# Side-chain substitutions in a minibinder against a TIM-barrel protein

The site poses a problem of mixed chemistry: aromatic and aliphatic side chains lie among acidic ones, and a binder has to cover the oily surface without stranding charges away from water. The target is a TIM-barrel domain-containing protein from Pseudomonadota, and the starting design is a three-helix minibinder of 77 residues.

Target sequence: MSDSAVQFSVELKTVLEHEDRDHIFAPALALFPSALAKDITTFPLCNTNQITMEYLKTTRDCAPKNCYCAVFALDPFIDWKEFSALLLAAEFHGICNFPTIPSFDEVETNALAASDYSYEMELQRIKSFAGNQFEMLILYSSRNQFELCTKIIDEGTIHHCHVDRVADFSSC

Starting binder: NYEKAEPFFRLQVRALIKRFDLSPEEAAEFEKEFEKELEKFMKKLDSDPSADEIREFANEFYEGLWKLLEWVLEKRQ

The two are predicted to dock like this:
Amino acid sequence: MSDSAVQFSVELKTVLEHEDRDHIFAPALALFPSALAKDITTFPLCNTNQITMEYLKTTRDCAPKNCYCAVFALDPFIDWKEFSALLLAAEFHGICNFPTIPSFDEVETNALAASDYSYEMELQRIKSFAGNQFEMLILYSSRNQFELCTKIIDEGTIHHCHVDRVADFSSC
Amino acid sequence: NYEKAEPFFRLQVRALIKRFDLSPEEAAEFEKEFEKELEKFMKKLDSDPSADEIREFANEFYEGLWKLLEWVLEKRQ
Repeated sequence: MSDSAVQFSVELKTVLEHEDRDHIFAPALALFPSALAKDITTFPLCNTNQITMEYLKTTRDCAPKNCYCAVFALDPFIDWKEFSALLLAAEFHGICNFPTIPSFDEVETNALAASDYSYEMELQRIKSFAGNQFEMLILYSSRNQFELCTKIIDEGTIHHCHVDRVADFSSC
Repeated sequence: NYEKAEPFFRLQVRALIKRFDLSPEEAAEFEKEFEKELEKFMKKLDSDPSADEIREFANEFYEGLWKLLEWVLEKRQ
């Protein structure tokens, strides 16, 4: 497996300036102080999928190669058909599970699973949303999560990245 | 399935308190206002809103919580 660099990005046009890495496109990160943005978007402090959809509705930029759109798979409020259509119109080839359950500790993860907010559910939903249309960049944080991912998503084009290895969008 | 989202929000607030290292006093203040915002949001969902309205209400809820966290963090100055 390649150990390619992975970075968050908040604008599609700037992804072309860094073709040496994979990008997770997450425009919600631009709304917050850069030192806090990743933590803030992990919590219910903004509607990350809706922000992405509004970006895609209002810009004419297309996704470069190796750009994965961040998708909060457990979002209970989003119109998934509309989201898919916007991604395809913007020429995305891939998606990524962000925000993601791997960002929480084991105690919190177990408690969330009791309410149907498990990493397994996140993987099933991202797999279903990807269908035959999108490659997947899957975030994980533990060996058990990595193994679960390889079990649930066992074919197609998939890449894995540890949550702690994704560079912040302002670090360059 | 808005009822299933409520436990998710509560657990995330607890993790937020830990992640931002809120003092017991700050955490109590945040949780008090979170409960008010959540109750307001859930009542709006009981009115059988359209999909666009649901997204608008969710955005209002999220913005309310962000403003609250922002205010708590600014008091530390």

All structures and binding effects here are computed, and only experiments could confirm them. Each mutant is built on and compared with the template, meaning the best design so far.

## 1. p.Arg55Tyr

Predicted binding by the p.Arg55Tyr mutant trails that of the template. In binder helix 3, Arg55 only grazes the target's Gln50, Phe77, Asp79 and Glu82, and the mutant cannot be placed reliably. A positive charge may suit this acidic neighborhood better than a neutral ring. The starting design stays as template.

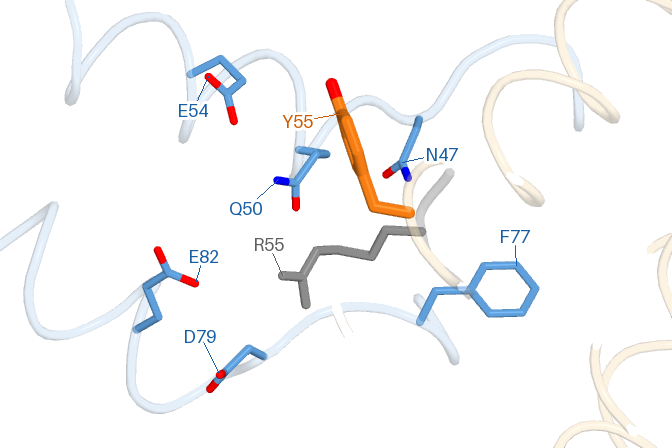
Substitution p.Arg55Tyr near target Phe77, Asp79 and Glu82, with the old side chain gray, the new one orange and target residues blue. Each close-up shows one of several predicted models, with close polar atoms joined by dashes; the text follows the consensus of the predictions, so the two can differ.

## 2. p.Gln12Phe and p.Arg19Tyr

The p.Gln12Phe, p.Arg19Tyr mutant is predicted to show weaker binding than the template. In binder helix 1, Gln12 rests against target Phe43, Pro44 and Phe104, while Arg19 forms a salt bridge with target Asp39 and a hydrogen bond to the Ser103 backbone. The mutant's pose is uncertain. Losing arginine's polar bonds is a plausible cost, though neither substitution is isolated. Both are dropped.

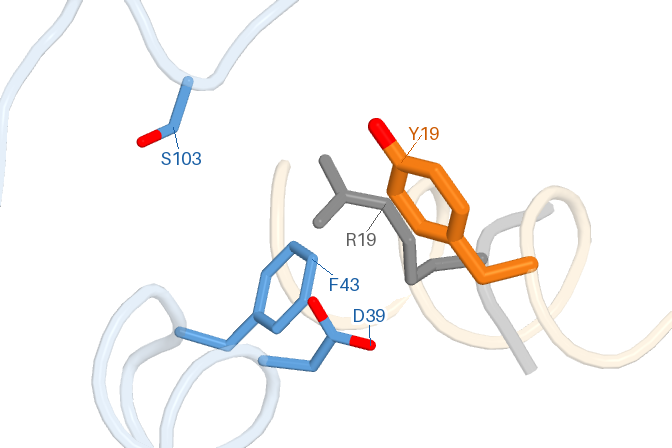
Substitution p.Arg19Tyr, laid onto the template's pose, with target Asp39, Phe43 and Ser103.

## 3. p.Lys18Glu and p.Asn59Tyr

Honestly, the p.Lys18Glu, p.Asn59Tyr mutant looks like a step backward in the predictions. Binder Lys18 pairs with target Asp105 and Glu108, and binder Asn59 hydrogen-bonds to target Asn47. No dependable pose emerges. Glutamate would likely repel the acids that lysine attracts, and tyrosine may be too long for asparagine's bond. Neither is kept.

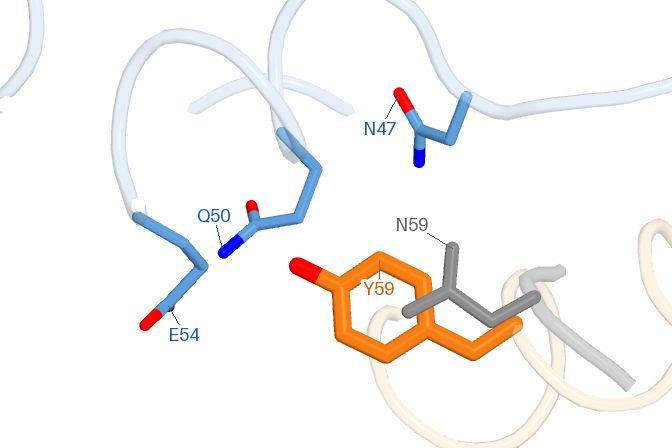
Substitution p.Asn59Tyr, laid onto the template's pose, with target Asn47, Gln50 and Glu54.

## 4. p.Lys4Glu and p.Ala5Gly

Probably, p.Lys4Glu with p.Ala5Gly leaves the binder holding the modelled target less tightly. Early in binder helix 1, Lys4 forms a salt bridge with target Asp116, and Ala5 brushes target Pro76 and Tyr117. The new contacts cannot be read reliably. Charge reversal could turn attraction into repulsion, and glycine could loosen the helix. The template stands.

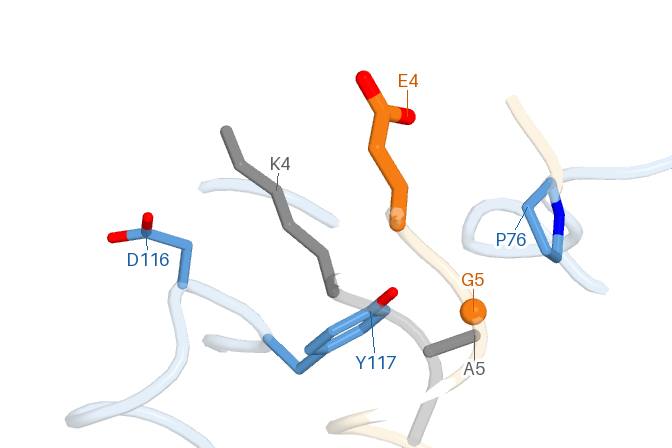
Substitutions p.Lys4Glu and p.Ala5Gly with target Pro76, Asp116 and Tyr117.

## 5. p.Tyr62Leu

What p.Tyr62Leu is predicted to do to binding is weaken it. From binder helix 3, Tyr62 lies along the target loop from Pro44 to Asn47. The mutant has no well-defined placement, but leucine is shorter and lacks both ring and hydroxyl, so it probably covers this stretch less well. Tyrosine stays.

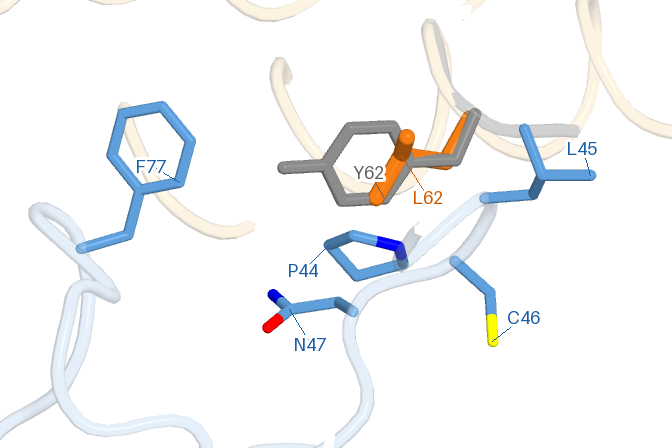
Substitution p.Tyr62Leu beside target Pro44, Leu45, Cys46 and Asn47.

## 6. p.Phe8Met and p.Phe41Asp

Under p.Phe8Met and p.Phe41Asp, computed affinity goes down. Binder Phe8 meets target Phe72, Leu112 and Tyr117, and Phe41, in binder helix 2, leans on target Phe77. The mutant's position is unresolved. Methionine remains hydrophobic, so a carboxylate beside Phe77 seems the likelier liability, although the effects are not separated. Both are discarded.

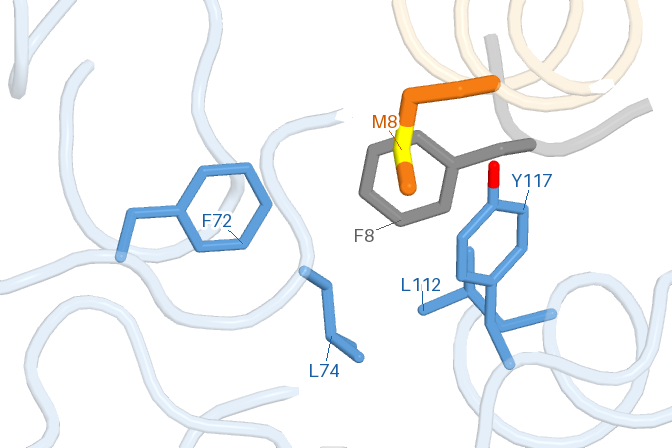
Substitution p.Phe8Met with target Phe72, Leu112 and Tyr117.

## 7. p.Phe9Tyr and p.Leu11Lys

Predicted binding by the p.Phe9Tyr, p.Leu11Lys mutant falls far behind that of the template. In binder helix 1, Phe9 contacts target Pro44 and Phe77, and Leu11 contacts target Ala111 and Leu112. No trustworthy pose results. Adding a hydroxyl and a charge at these oily contacts may make them costly to bury. The template is unchanged.

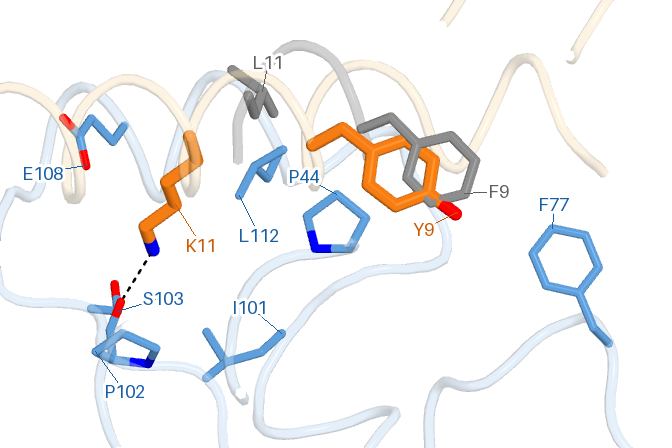
Substitutions p.Leu11Lys and p.Phe9Tyr with target Pro44, Phe77, Glu108 and Leu112.

## 8. p.Phe9Ala and p.Arg55Tyr

The p.Phe9Ala, p.Arg55Tyr mutant is expected to show weaker binding than the template. Alanine removes the binder ring that meets target Pro44 and Phe77, and the pose is again uncertain. Since p.Arg55Tyr is unfavorable alone, this says little about position 9. Neither is retained.

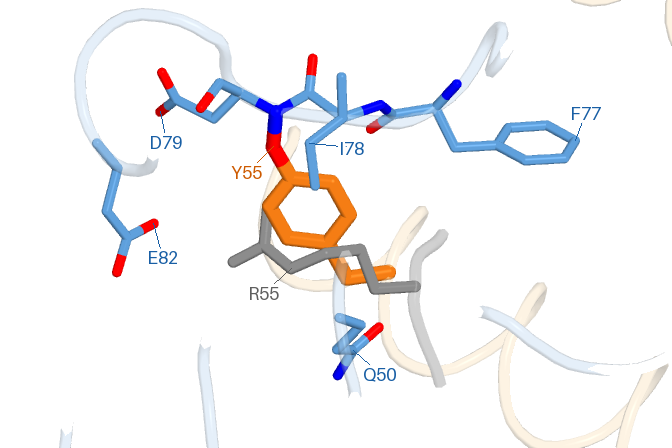
Substitution p.Arg55Tyr with target Gln50, Phe77, Asp79 and Glu82.

## 9. p.Leu16Phe and p.Trp66Glu

Honestly, the p.Leu16Phe, p.Trp66Glu mutant looks like an improvement in the predictions. In binder helix 1, Phe16 keeps leucine's partners, target Phe43 and Leu45. In helix 3, Trp66 lies against target Phe32 and Ile40, whereas Glu66 touches Cys46. Binder Leu65 and Leu69 now reach target Leu45, and binder Arg55 settles against target Asp79.

Removing the bulky indole may let helix 3 seat closer, while the phenyl ring may fill more space around Leu45. The credit cannot be divided, and both enter the template.

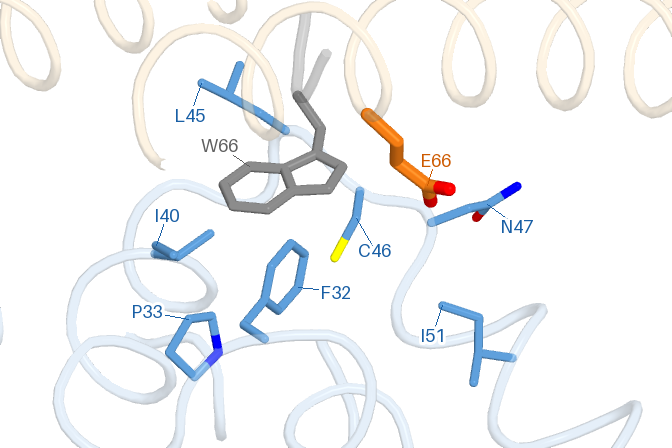
Substitution p.Trp66Glu with target Phe32, Ile40, Leu45 and Cys46.

## 10. p.Glu70Gln

Probably, p.Glu70Gln leaves the binder holding the modelled target more tightly. Glu70, in binder helix 3, has no lasting partner, but Gln70 hydrogen-bonds to the backbone of target Leu31. An amide can donate a hydrogen bond where a carboxylate cannot, which likely explains the gain. It comes even though binder Lys18 loses its salt bridge to target Asp105. Gln70 is carried forward.

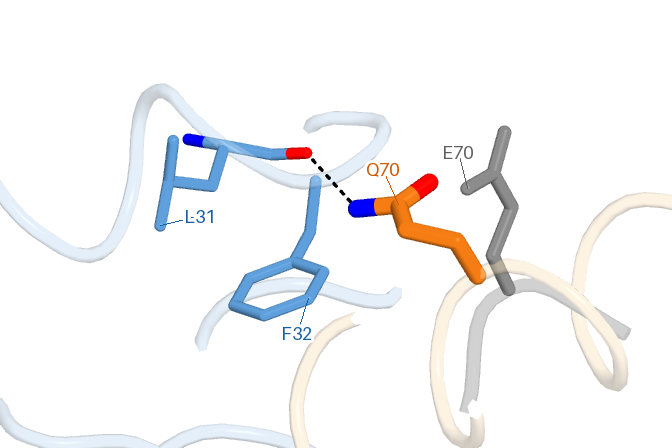
Substitution p.Glu70Gln beside target Leu31 and Phe32.

## 11. p.Gln12Tyr and p.Leu73Val

What p.Gln12Tyr and p.Leu73Val are predicted to do to binding is strengthen it greatly. Binder Tyr12 keeps glutamine's current contacts with target Pro44, Leu45 and Phe104 and extends to Leu112. Late in binder helix 3, Leu73 meets target Phe32 and Ile40, while Val73 meets Pro33 and Leu36. Binder Tyr62 gains target Phe77, binder Gln70 gains target Phe32, and the Lys18 bridge to target Asp105 returns.

The ring plausibly fills a hydrophobic hollow, and the shorter valine may ease the fit of helix 3. Mutant 2 also has a ring at position 12, so its setback may stem from losing Arg19 or from phenylalanine's lack of a hydroxyl. Tyr12 and Val73 join the template together.

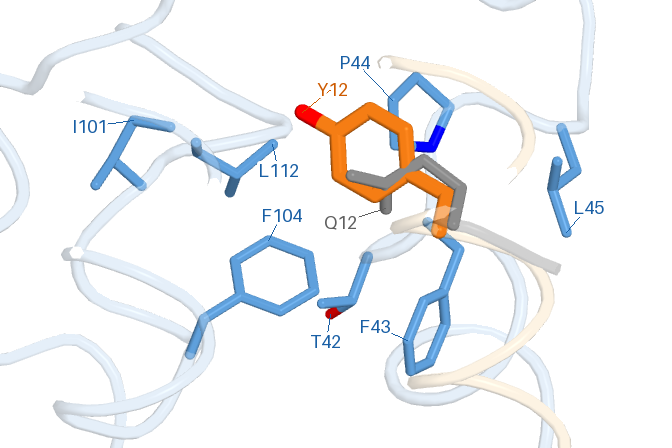
Substitution p.Gln12Tyr with target Pro44, Leu45, Phe104 and Leu112.

## 12. p.Pro7Lys and p.Phe8Val

Under p.Pro7Lys and p.Phe8Val, computed affinity goes up. Binder Pro7 has no stable contact, and Lys7 just skims target Ser115. Binder Val8 retains target Leu112 and Tyr117 but gives up Phe72. These contacts do not explain the gain. Replacing proline might steady helix 1, or valine might fit better beside Tyr12. Both are adopted.

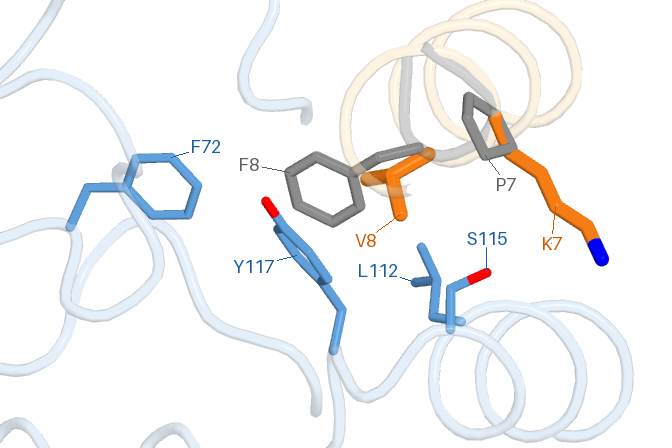
Substitutions p.Phe8Val and p.Pro7Lys with target Phe72, Leu112, Ser115 and Tyr117.

## 13. p.Leu11Ile and p.Phe20Met

Predicted binding by the p.Leu11Ile, p.Phe20Met mutant resembles that of the template. Binder Ile11 keeps target Ala111 and Leu112. At the end of binder helix 1, Phe20 touches target Asp39 and Ile40, and Met20 only Ile40. Binder Phe16 and Arg19 pick up target Ile40 and Asp39, respectively, perhaps compensating. The template stays.

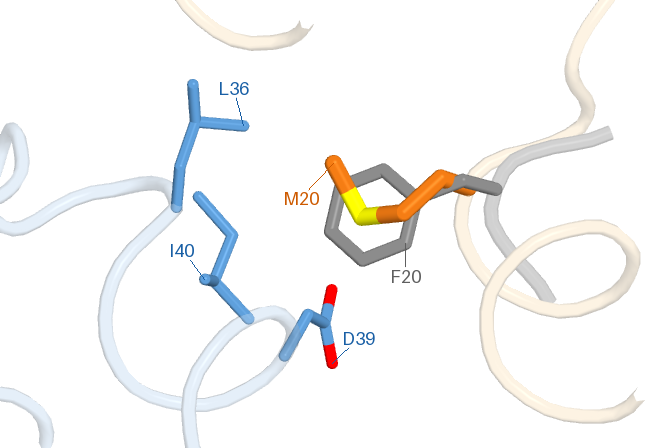
Substitution p.Phe20Met with target Leu36, Asp39 and Ile40.

## 14. p.Phe20Met

The p.Phe20Met mutant is expected to show binding on par with the template. Methionine again holds target Ile40 and releases Asp39, with the same adjustments by binder Phe16 and Arg19, while binder Tyr2 slips off target Phe77. A flexible hydrophobic chain apparently serves as well as a ring here. Phe20 remains.

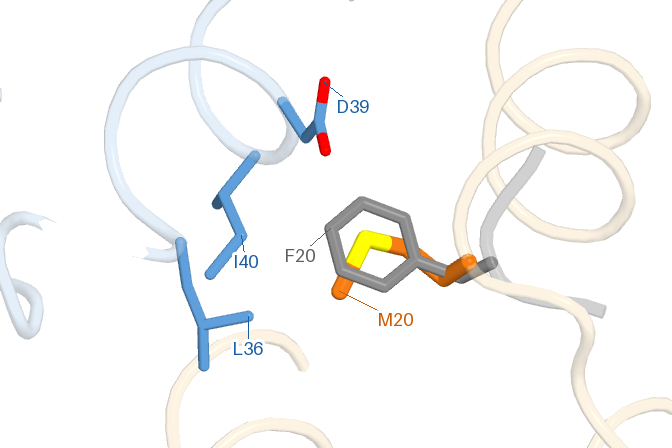
Substitution p.Phe20Met near target Leu36, Asp39 and Ile40.

## 15. p.Leu11Ile

Honestly, the p.Leu11Ile mutant looks like a wash in the predictions. Both isomers rest on target Ala111 and Leu112, suggesting that this helical surface is indifferent to where the binder's side chain branches. Leu11 remains.

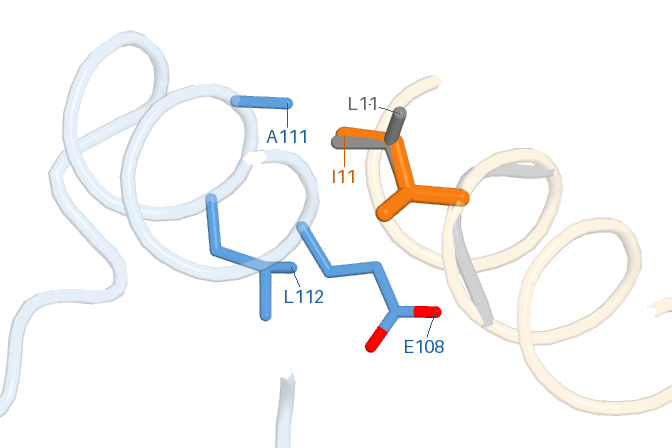
Substitution p.Leu11Ile with target Glu108, Ala111 and Leu112.

## 16. p.Leu11Ile and p.Ile54Ala

Probably, p.Leu11Ile with p.Ile54Ala leaves the binder holding the modelled target just as tightly. Ile11 keeps the same partners. In binder helix 3, Ala54 scarcely reaches target Phe77, which isoleucine contacts fully, and binder Tyr62 also loses that ring. New contacts from binder Lys4 to target Ser115 and binder Phe16 to target Ile40 may offset this. Neither substitution is kept.

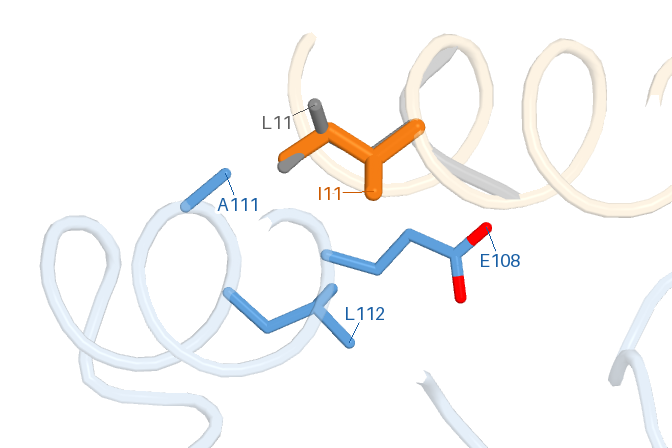
Substitution p.Leu11Ile beside target Glu108, Ala111 and Leu112.

## 17. p.Phe20Met and p.Lys75Leu

What p.Phe20Met and p.Lys75Leu are predicted to do to binding is leave it about as is. Binder Met20 again keeps target Ile40 and loses Asp39. Position 75, at the end of binder helix 3, has no persistent target contact as lysine or leucine, so the added hydrophobicity likely has nothing to cover. The template stands.

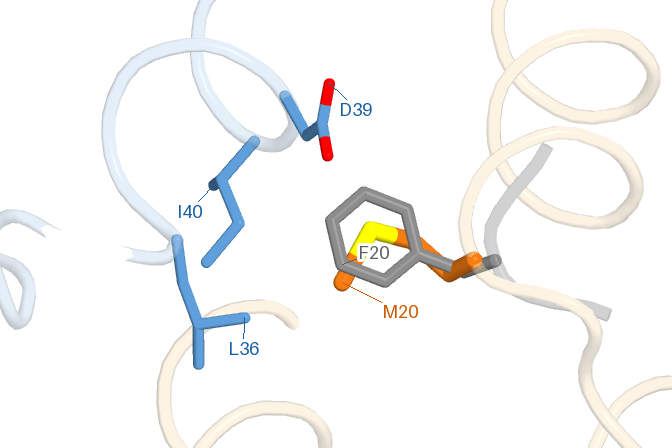
Substitution p.Phe20Met beside target Leu36, Asp39 and Ile40.

## 18. p.Phe9Leu and p.Leu11His

Under p.Phe9Leu and p.Leu11His, computed affinity holds steady. Binder Leu9 gives up target Phe77 and only brushes Pro44 and Leu45, and binder His11 keeps target Ala111 but loses Leu112. Binder Ile54 also leaves Phe77, while binder Lys4 gains target Ser115. The thinner contacts do not account for the tie, though this template may have enough support elsewhere. Neither is adopted.

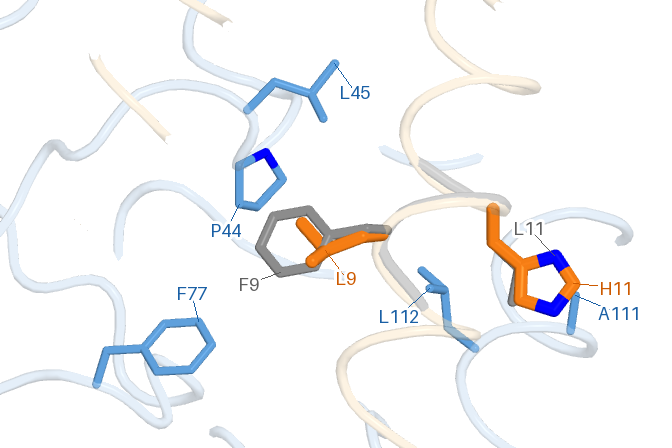
Substitutions p.Leu11His and p.Phe9Leu with target Pro44, Leu45, Phe77, Ala111 and Leu112.

## The resulting design

The best design is mutant 12, which carries p.Pro7Lys, p.Phe8Val, p.Gln12Tyr, p.Leu16Phe, p.Trp66Glu, p.Glu70Gln and p.Leu73Val. It is predicted to bind far better than the start, with a confidently modelled interface.

Final binder: NYEKAEKVFRLYVRAFIKRFDLSPEEAAEFEKEFEKELEKFMKKLDSDPSADEIREFANEFYEGLEKLLQWVVEKRQ

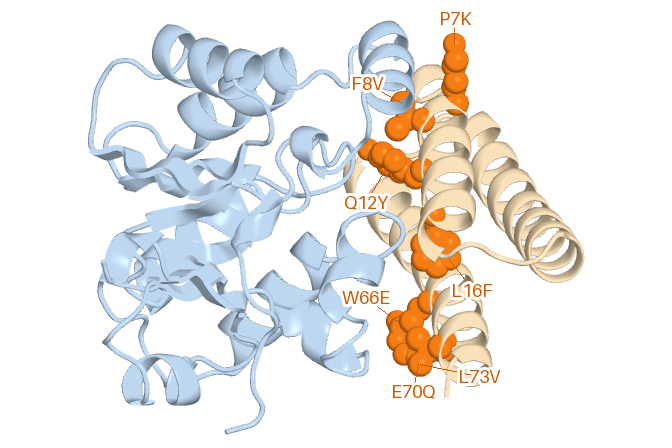
The final complex, with the target pale blue, the binder pale orange and side chains that differ from the start as orange spheres.

## What the target asks of a binder

The predictions favor hydrophobic cover of the target loop from Phe43 to Asn47, supplied by binder Tyr12, Phe16 and Tyr62, with Leu65 and Leu69 closing around target Leu45. Binder Phe9, Phe41 and their neighbors cover target Phe77. Larger is not always better: the favored design has smaller residues at binder positions 8, 66 and 73, although each, like Tyr12 and Phe16, arrives with a second substitution.

Around this core, the predictions favor positive side chains at binder positions 4, 18 and 55, facing target Asp116, Asp105 and Glu108, and Asp79, respectively. They also favor hydrogen bonds from binder Arg19, Asn59 and Gln70 to target Ser103, Asn47 and Leu31, and the Gln70 gain is the only one traced to a single substitution. Binder positions 9, 11, 20, 54 and 75 tolerate the replacements tried on the improved template.

The changes to avoid on their own evidence are leucine at binder position 62 and tyrosine at 55. On the less direct evidence of paired substitutions, the predictions also disfavor acids facing the target's acids, charges against its hydrophobic patches, and the loss of binder Arg19.